Engineer: The target is a MoaD/ThiS family protein from an Anaerolineales bacterium, possibly a single domain of it: MTTISVTLYGRLRDYLPREQRGKTELPAGDAHTVAELLSALGIDESVMVAVNSEQEVAADHPLVAGDKVLVFAPAAGG

The starting antibody Fv is: VH: QVQLQESGPGLVKPSQTLSLSCTVSGGSISISSDFWSWIRQYPGKGLEWIGYIYSDGSTEYNPSLKSRITISQHTSENQFSLKLNSVTVADTAVYYCARVDALLHDGPGFDIWGQGTMVTVSS VL: QSVLTQPPSASGSPGQSVTISCTGTSSDIEGDSDVSWYQHHPGKAPKLIISENSKRPSGVPDRFSGSKSGNTASLTVSGLQAEDEAEYYCSSEDIDNALVFGGGTKLTVL

The two are predicted to dock like this:
């Protein structure tokens, strides 16, 4: 595995070209933490991130090749 | 466990607005990783997706129905709703609400469904 | 407009295997779209039995299996049992993130 798998949900899908359906792969060397991954995608709003099914990970959560990252907008009213 | 229950009138006249609610119990509609859907089945026919509402309130609608649909969150009542305008007999169906748990599935998979409510559109 | 085509019916005897196909137009299943399968007994809610082309949710027996090759997804039900008699639907997202269901297959256990 040389990449990190990323899926964006809801309105966050607009950060990627429409044909990618909110999905992209990043080289593992381009993002060593969740914060670096969000920066690489141009995401600077508040989000909830899950890594390999661990939810609400912190911005400094480490990333390695083969990780699966899901990114959600905060729930309404929260 | 999370349960879903549809509610609303079983009979609607043509040209009126169909309004349904889905009540979520045993869980919260405000979970960031969950999103919610309406799906229907015309008698003797297959399933048709109506739309999604994501936890942030944003929506995606079936393009064939988009001009007539509004899906809304009602967070204080732990509900989401469907309004379908200008109904005809073709809108007679069983209407389901359903949940996607995005942590369990990469693509949409409706892992929890309501029991369904029959809506008849008739004069 | 996206269409997922399923055979309208399928049948098998107890203990046999049956495969139900789901074929999309060129862009619906081919490529990165994931296929899900639902079992629907009349009068009950549909039940998710396959997601991500081949993944079984917890509680779904391993005699249900899914696969995808090219523009066709397949659901195989092995070791048929009487309770497998139901309608089966595939689903997939099209290029605009609209979800499309197949027309459904009535599976009869003889």
């Amino acid at each position: 595995m040389t990449t990190i798998s990323v899926t964006l949900y809801g309105r966050l899908r607009d950060y990627l070209p429409r044909e990618q359906r909110g999905k992209t792969e990043l080289p593992a060397g381009d993002a060593h933490t969740v914060a670096e991954l969000l920066s690489a995608l141009g995401i600077d709003e508040s989000v909830m991130v899950a890594v390999n099914s661990e939810q609400e990970v912190a911005a400094d959560h480490p990333l390695v090749a083969g990780d699966k990252v899901l990114v959600f907008a905060p729930a309404a009213g929260g | 466990q999370v349960q879903l229950q549809e509610s609303g009138p079983g009979l609607v006249k043509p040209s009126q607005t169909l309004s349904l609610s889905c009540t979520v119990s045993g869980g919260s509609i405000s979970i960031s990783s969950d999103f919610w859907s309406w799906i229907r089945q015309y008698p003797g026919k297959g399933l048709e997706w109506i739309g999604y509402i994501y936890s942030d309130g944003s929506t995606e609608y079936n393009p064939s129905l988009k001009s007539r649909i509004t899906i809304s969150q009602h967070t204080s009542e732990n509900q989401f709703s469907l309004k379908l305008n200008s109904v005809t007999v073709a809108d007679t169906a069983v209407y389901y609400c359903a949940r996607v748990d995005a942590l369990l599935h990469d693509g949409p998979g409706f892992d929890i469904w309501g029991q369904g409510t029959m809506v008849t559109v008739s004069s | 407009q996206s269409v997922l085509t399923q055979p309208p019916s399928a049948s098998g005897s107890p203990g046999q295997s049956v495969t139900i196909s789901c074929t999309g137009t060129s862009s619906d299943i081919e490529g990165d779209s994931d296929v899900s399968w639902y079992q629907h007994h009349p009068g009950k809610a549909p039940k998710l039995i396959i997601s991500e082309n081949s993944k079984r949710p917890s509680g779904v027996p391993d005699r249900f299996s899914g696969s995808k090759s090219g523009n066709t997804a397949s659901l195989t039900v092995s070791g048929l049992q009487a309770e497998d008699e139901a309608e089966y639907y595939c689903s997939s997202e099209d290029i605009d993130n609209a979800l499309v269901f197949g027309g459904g297959t009535k599976l009869t256990v003889l």

How does it sit?

Analyst: The structures and binding outcomes here are all predicted, not measured. Numbering runs sequentially along each chain; binder residues carry VH or VL, and the others belong to the target.

VH covers a largely nonpolar patch. In CDR-H1, VH Ser32 rests on Met48 and hydrogen-bonds to the Ala75 backbone, VH Ser33 meets Phe72, and VH Phe35 meets Tyr9. In CDR-H2, VH Tyr54 lies on Gly10, VH Ser55 contacts Ala75 and bonds backbone to backbone with Ala76, and VH Asp56 forms a salt bridge with Arg11. In CDR-H3, VH Ala102 sits against Tyr9 and Phe72, and VH Leu103 against Gln55 and Phe72.

VL faces basic residues. VL Asp34 pairs with Lys23 and VL Asp96 with Arg18, while VL Ser33 and the VL Glu93 backbone hydrogen-bond to Arg21.

Engineer: Will the target be bound less tightly after VH S30L, S55W and D56I?

Analyst: Yes, less tightly, by prediction. The pose shifts: VH Trp55 and VH Ile56 settle on Met48 and Phe72, and VH Leu30 moves from the edge of Ala75 and Ala76 to a backbone bond with Gln55. The Arg11 salt bridge and the bonds to Ala75 and Ala76 disappear. The new hydrophobic contact apparently cannot replace those polar anchors, though no single swap can be blamed.

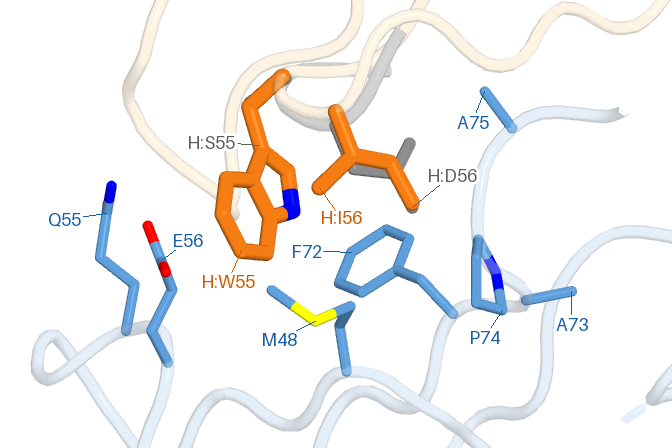
VH D56I and S55W near Met48, Phe72 and Pro74, with the old binder laid onto the new pose, old side chains gray, new ones orange and target residues blue. Throughout, dashed lines are the polar contacts of just the one model drawn; the text counts only contacts that most of the models share.

Engineer: Where does the VH Y54Q mutant land relative to the working design, which is still the starting one?

Analyst: Below it in predicted binding. Tyrosine lies against Gly10, whereas glutamine only grazes it. Glycine has no side chain, so its exposed backbone probably suits a flat ring. New VL contacts with Arg13, Arg18 and Lys23 do not make up the difference.

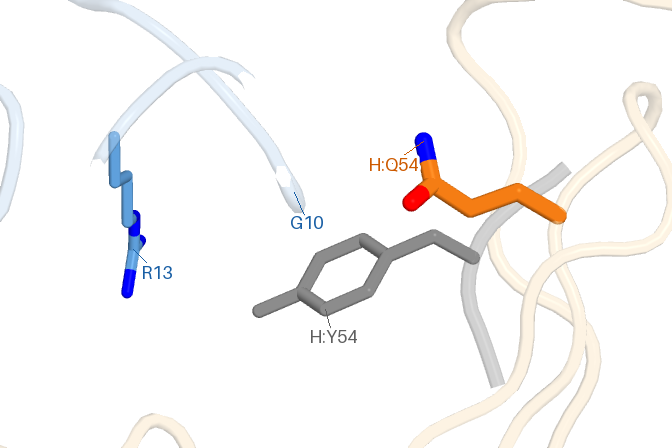
VH Y54Q beside Gly10 and Arg13.

Engineer: Does the VH S55R mutant retain, exceed or fall short of the working design's binding?

Analyst: It is predicted to fall far short. Arginine still touches Ala75, but the backbone bond with Ala76 goes, as does the bond from VH Ser32 to Ala75. A long side chain may keep the two backbones from approaching closely.

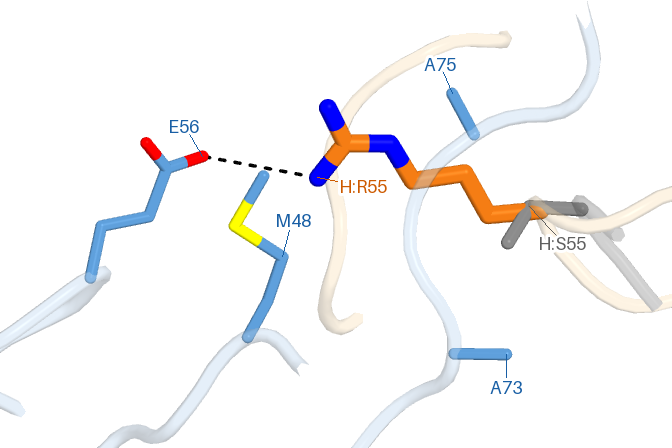
VH S55R with Met48, Glu56, Ala73 and Ala75 of the target.

Engineer: Is complex formation favoured or disfavoured by VH S33G, Y54K and S55G?

Analyst: Strongly disfavoured in the prediction. The old side chains meet Phe72, Gly10 and Ala75, but the mutant has no reliable placement, so its contacts cannot be read. The glycines might loosen the loops and lysine lacks a ring, but both explanations are guesses.

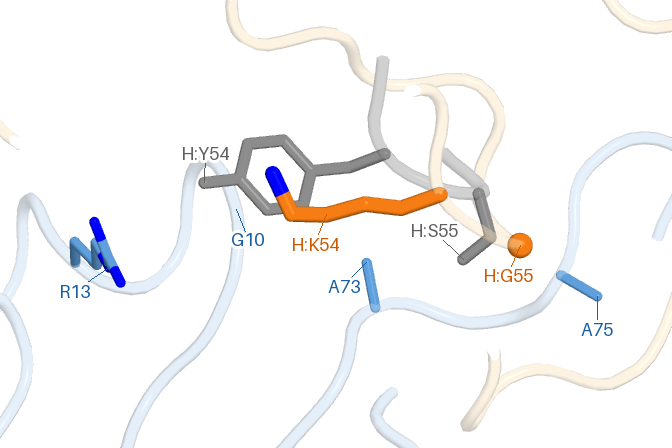
VH S55G and Y54K with Gly10, Arg13, Ala73 and Ala75.

Engineer: What does VH D106P do to recognition of the target?

Analyst: Predicted recognition improves. In CDR-H3, the aspartate only brushes Tyr9, Lys23 and Lys68. With proline there, the backbone hydrogen-bonds to Tyr9. Proline restricts backbone motion and may hold the loop in a shape that suits this bond, and the aspartate has no firm salt bridge to give up. This mutant becomes the working design.

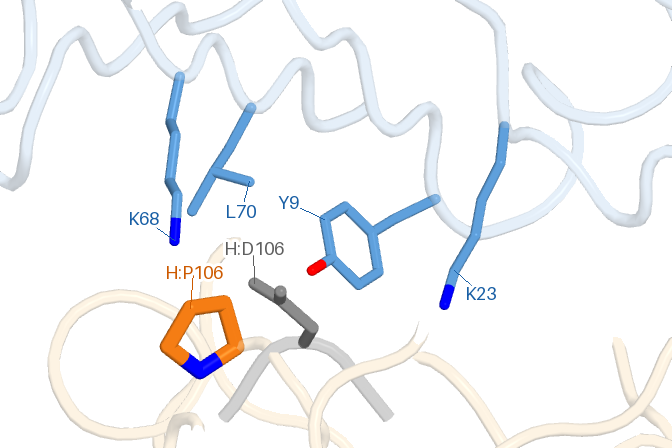
VH D106P among Tyr9, Lys23, Lys68 and Leu70.

Engineer: Is the mutant with VH F35Y, VH P108G and VL N97F better, worse or the same for binding?

Analyst: Better, as modelled. In CDR-L3, the asparagine hardly reaches Arg21, while VL Phe97 lies against Arg13, Arg18 and Arg21. Aromatic faces pair well with arginine's flat, charged end. VH Tyr35 keeps the Tyr9 contact, and VH position 108 has no lasting contact before or after.

Elsewhere, CDR-L1 gains bonds to Arg21 and Lys23, while VH loses bonds to the Arg11 backbone and the contact between VH Leu103 and Phe72. The new ring is a plausible contributor, but the swaps come together, and all three enter the working design.

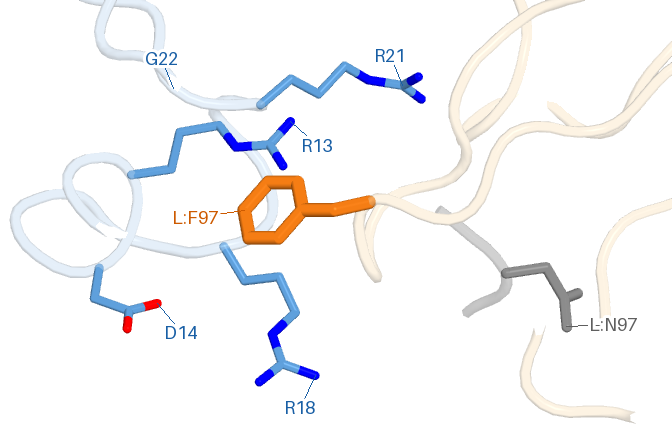
VL N97F near Arg13, Arg18 and Arg21, with the old binder laid onto the new pose.

Engineer: Do VH S33Y, VH D56Q and VL S92F loosen the hold on the target?

Analyst: Yes, the predicted hold is far weaker. VH Gln56 stays against Ala73 but has no charge to pair with Arg11. VH Tyr33 adds Met48 to its Phe72 contact, and VL Phe92 just skims Arg21, where serine has no stable contact. Arg21 also trades its bond with VL Ser27 for one with VL Ser33. The salt bridge is the most visible loss, but this mutant cannot apportion the cost.

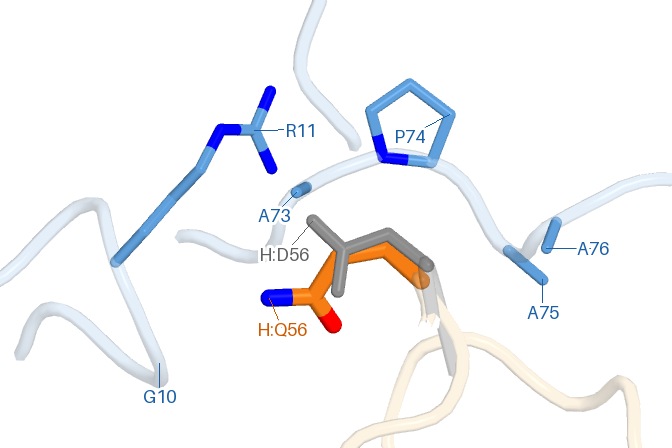
VH D56Q near Arg11 and the stretch from Ala73 to Ala76.

Engineer: Where does VH D56Q alone land against the working design?

Analyst: Below it, by prediction. Again Ala73 stays in contact and the Arg11 salt bridge goes, which suggests that the negative charge matters. The drop is smaller than in the triple mutant, so VH S33Y, VL S92F or both probably add harm there.

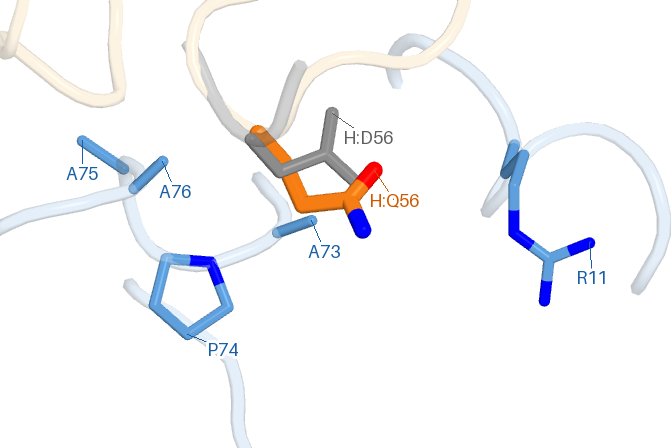
VH D56Q as a single swap, with Arg11, Ala73 and Pro74.

Engineer: Does VH A102T keep, raise or lower binding?

Analyst: It lowers predicted binding. Alanine and threonine both rest on Tyr9 and Phe72, so the contacts do not explain the drop. Possibly a branched, partly polar side chain fits these aromatic rings less comfortably than a methyl group.

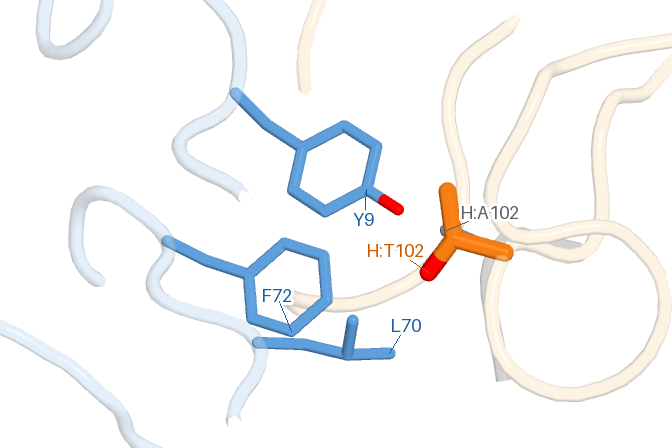
VH A102T against Tyr9, Leu70 and Phe72.

Engineer: Do VH A102P, L103E and P106S favour or disfavour the complex?

Analyst: They are predicted to disfavour it strongly. VH Pro102 still meets Tyr9 and Phe72, and VH Glu103 still meets Gln55. VH Ser106 keeps the backbone bond to Tyr9, so that bond does not require proline, but it loses proline's contact with Leu70. That modest change hardly explains so large a drop; altered loop shape or a charge near the nonpolar patch may contribute.

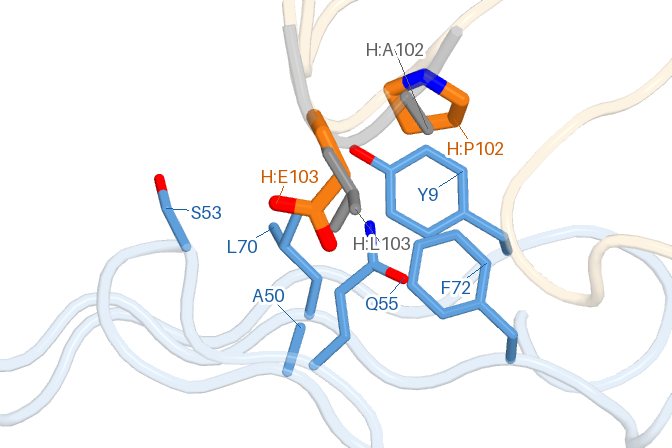
VH L103E and A102P near Tyr9, Gln55, Leu70 and Phe72.

Engineer: How is recognition affected by VH S55D, VH A102L and VL F97I?

Analyst: Predicted recognition suffers greatly. VL Ile97 keeps none of the ring's steady contacts with Arg13, Arg18 and Arg21. VH Asp55 reaches the Ala76 backbone through its side chain, replacing the bond between backbones. VH Leu102 still touches Tyr9 and Phe72, but VH Tyr35 leaves Tyr9 and VH Ser32 leaves Met48, which could reflect crowding. Any of the swaps could be responsible.

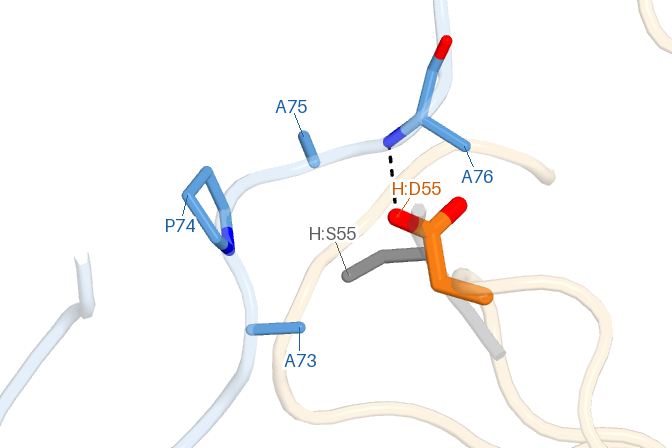
VH S55D beside Ala73, Pro74, Ala75 and Ala76.

Engineer: Is the VH D56E mutant better, worse or the same as the working design?

Analyst: About the same in predicted binding. Glutamate keeps the Arg11 salt bridge and the Ala73 contact, and adds a bond to the Arg11 backbone. Neither that nor new contacts elsewhere, such as VH Leu103 on Phe72, brings a clear gain. Set beside glutamine, this suggests that charge matters more than length. The working design keeps aspartate.

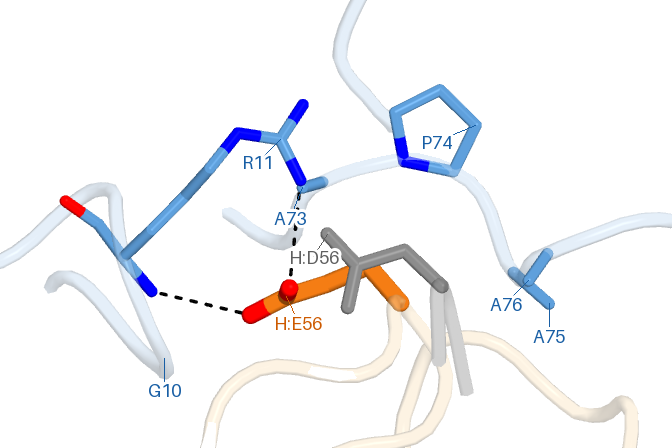
VH D56E with Gly10, Arg11 and Ala73.

Engineer: Will binding be less tight after VH D56E, VL S26R and VL F97L?

Analyst: No, it is expected to be about equally tight. VH Glu56 again pairs with Arg11. VL position 26 goes from a glancing touch on Arg21 to no stable contact. VL Leu97 holds Arg18 and Arg21 but not Arg13, so a ring is apparently not essential here. Arg21 loses bonds to the VL Ser27 and VL Glu93 backbones, and Arg18 switches its salt bridge from VL Asp96 to VH Glu60. Gains and losses may cancel, and none of these swaps is kept.

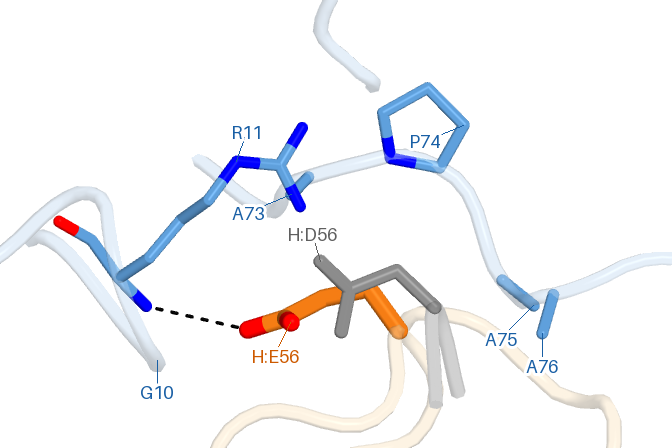
VH D56E from the triple mutant, near Arg11 and Ala73.

Engineer: Where does VH Y54R fall relative to the working design?

Analyst: Far below it in the prediction. In the working design, VH Tyr54 both covers Gly10 and hydrogen-bonds to Arg13. Arginine keeps the Gly10 contact but loses that bond, and VL Ser27 and VL Phe97 lose Arg21. A positive charge near Arg13 is probably repelled, a penalty that neutral glutamine would escape.

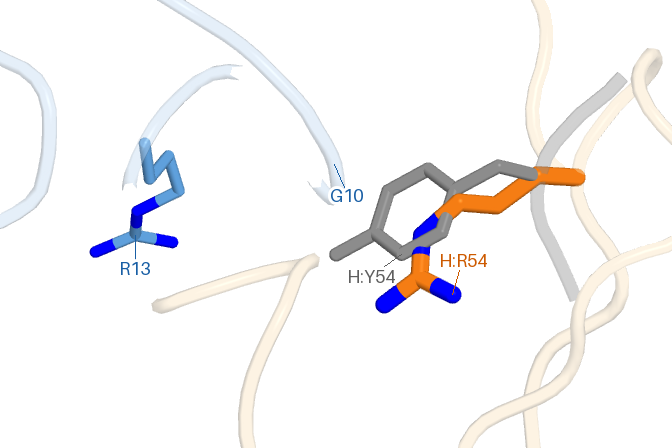
VH Y54R beside Gly10 and Arg13.

Engineer: Does VL S27Y retain, exceed or fall short of the working design's binding?

Analyst: It roughly retains the predicted binding. The backbone bond to Arg21 survives, and tyrosine adds contact with Glu19 and Arg21 without evident benefit. This CDR-L1 position seems to contribute mainly through its backbone, and serine stays.

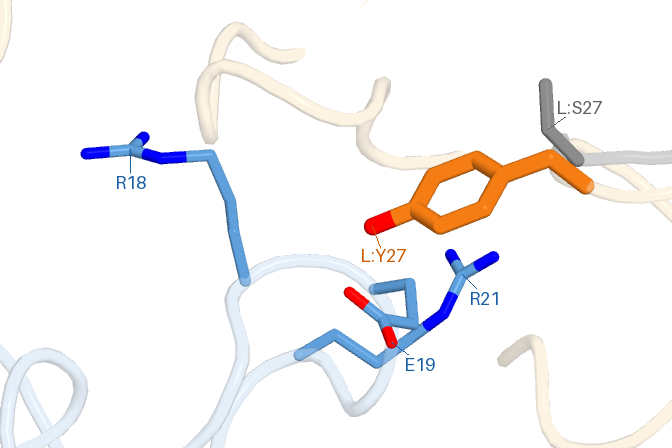
VL S27Y near Arg18, Glu19 and Arg21.

Engineer: Which design comes out best overall?

Analyst: The one carrying VH F35Y, D106P and P108G with VL N97F. Its predicted binding is far better than the starting design's, and its interface is modelled with confidence: VH: QVQLQESGPGLVKPSQTLSLSCTVSGGSISISSDYWSWIRQYPGKGLEWIGYIYSDGSTEYNPSLKSRITISQHTSENQFSLKLNSVTVADTAVYYCARVDALLHPGGGFDIWGQGTMVTVSS VL: QSVLTQPPSASGSPGQSVTISCTGTSSDIEGDSDVSWYQHHPGKAPKLIISENSKRPSGVPDRFSGSKSGNTASLTVSGLQAEDEAEYYCSSEDIDFALVFGGGTKLTVL

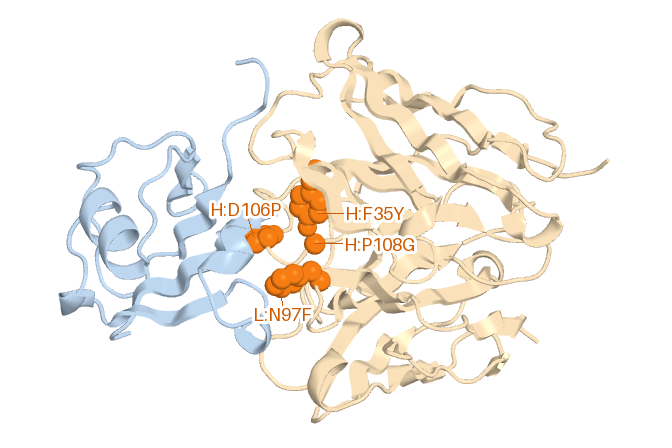
The whole final complex, with the target pale blue, the binder pale orange and side chains that differ from the start as orange spheres.

Engineer: What does this target want from a binder?

Analyst: In CDR-H2, the predictions favour tyrosine at VH 54 for Gly10 and Arg13, serine at VH 55 close to Ala75 and Ala76, and either acidic residue at VH 56 for Arg11. Around Tyr9, Leu70 and Phe72, they favour alanine at VH 102 and proline at VH 106. The best design also has an aromatic ring at VH 35 on Tyr9, and serines at VH 32 and 33 on Met48 and Phe72.

On the basic face, they favour a hydrophobic side chain at VL 97 that reaches the arginines, with phenylalanine the best supported, though never tested alone. Acidic residues at VL 34, 93 and 96 pair with Lys23, Arg13 and Arg18.

The predictions argue against arginine at VH 54 or 55, removing the charge at VH 56, and enlarging VH 102. Added contact alone does not reliably improve predicted binding, particularly when a salt bridge or backbone bond is lost along the way.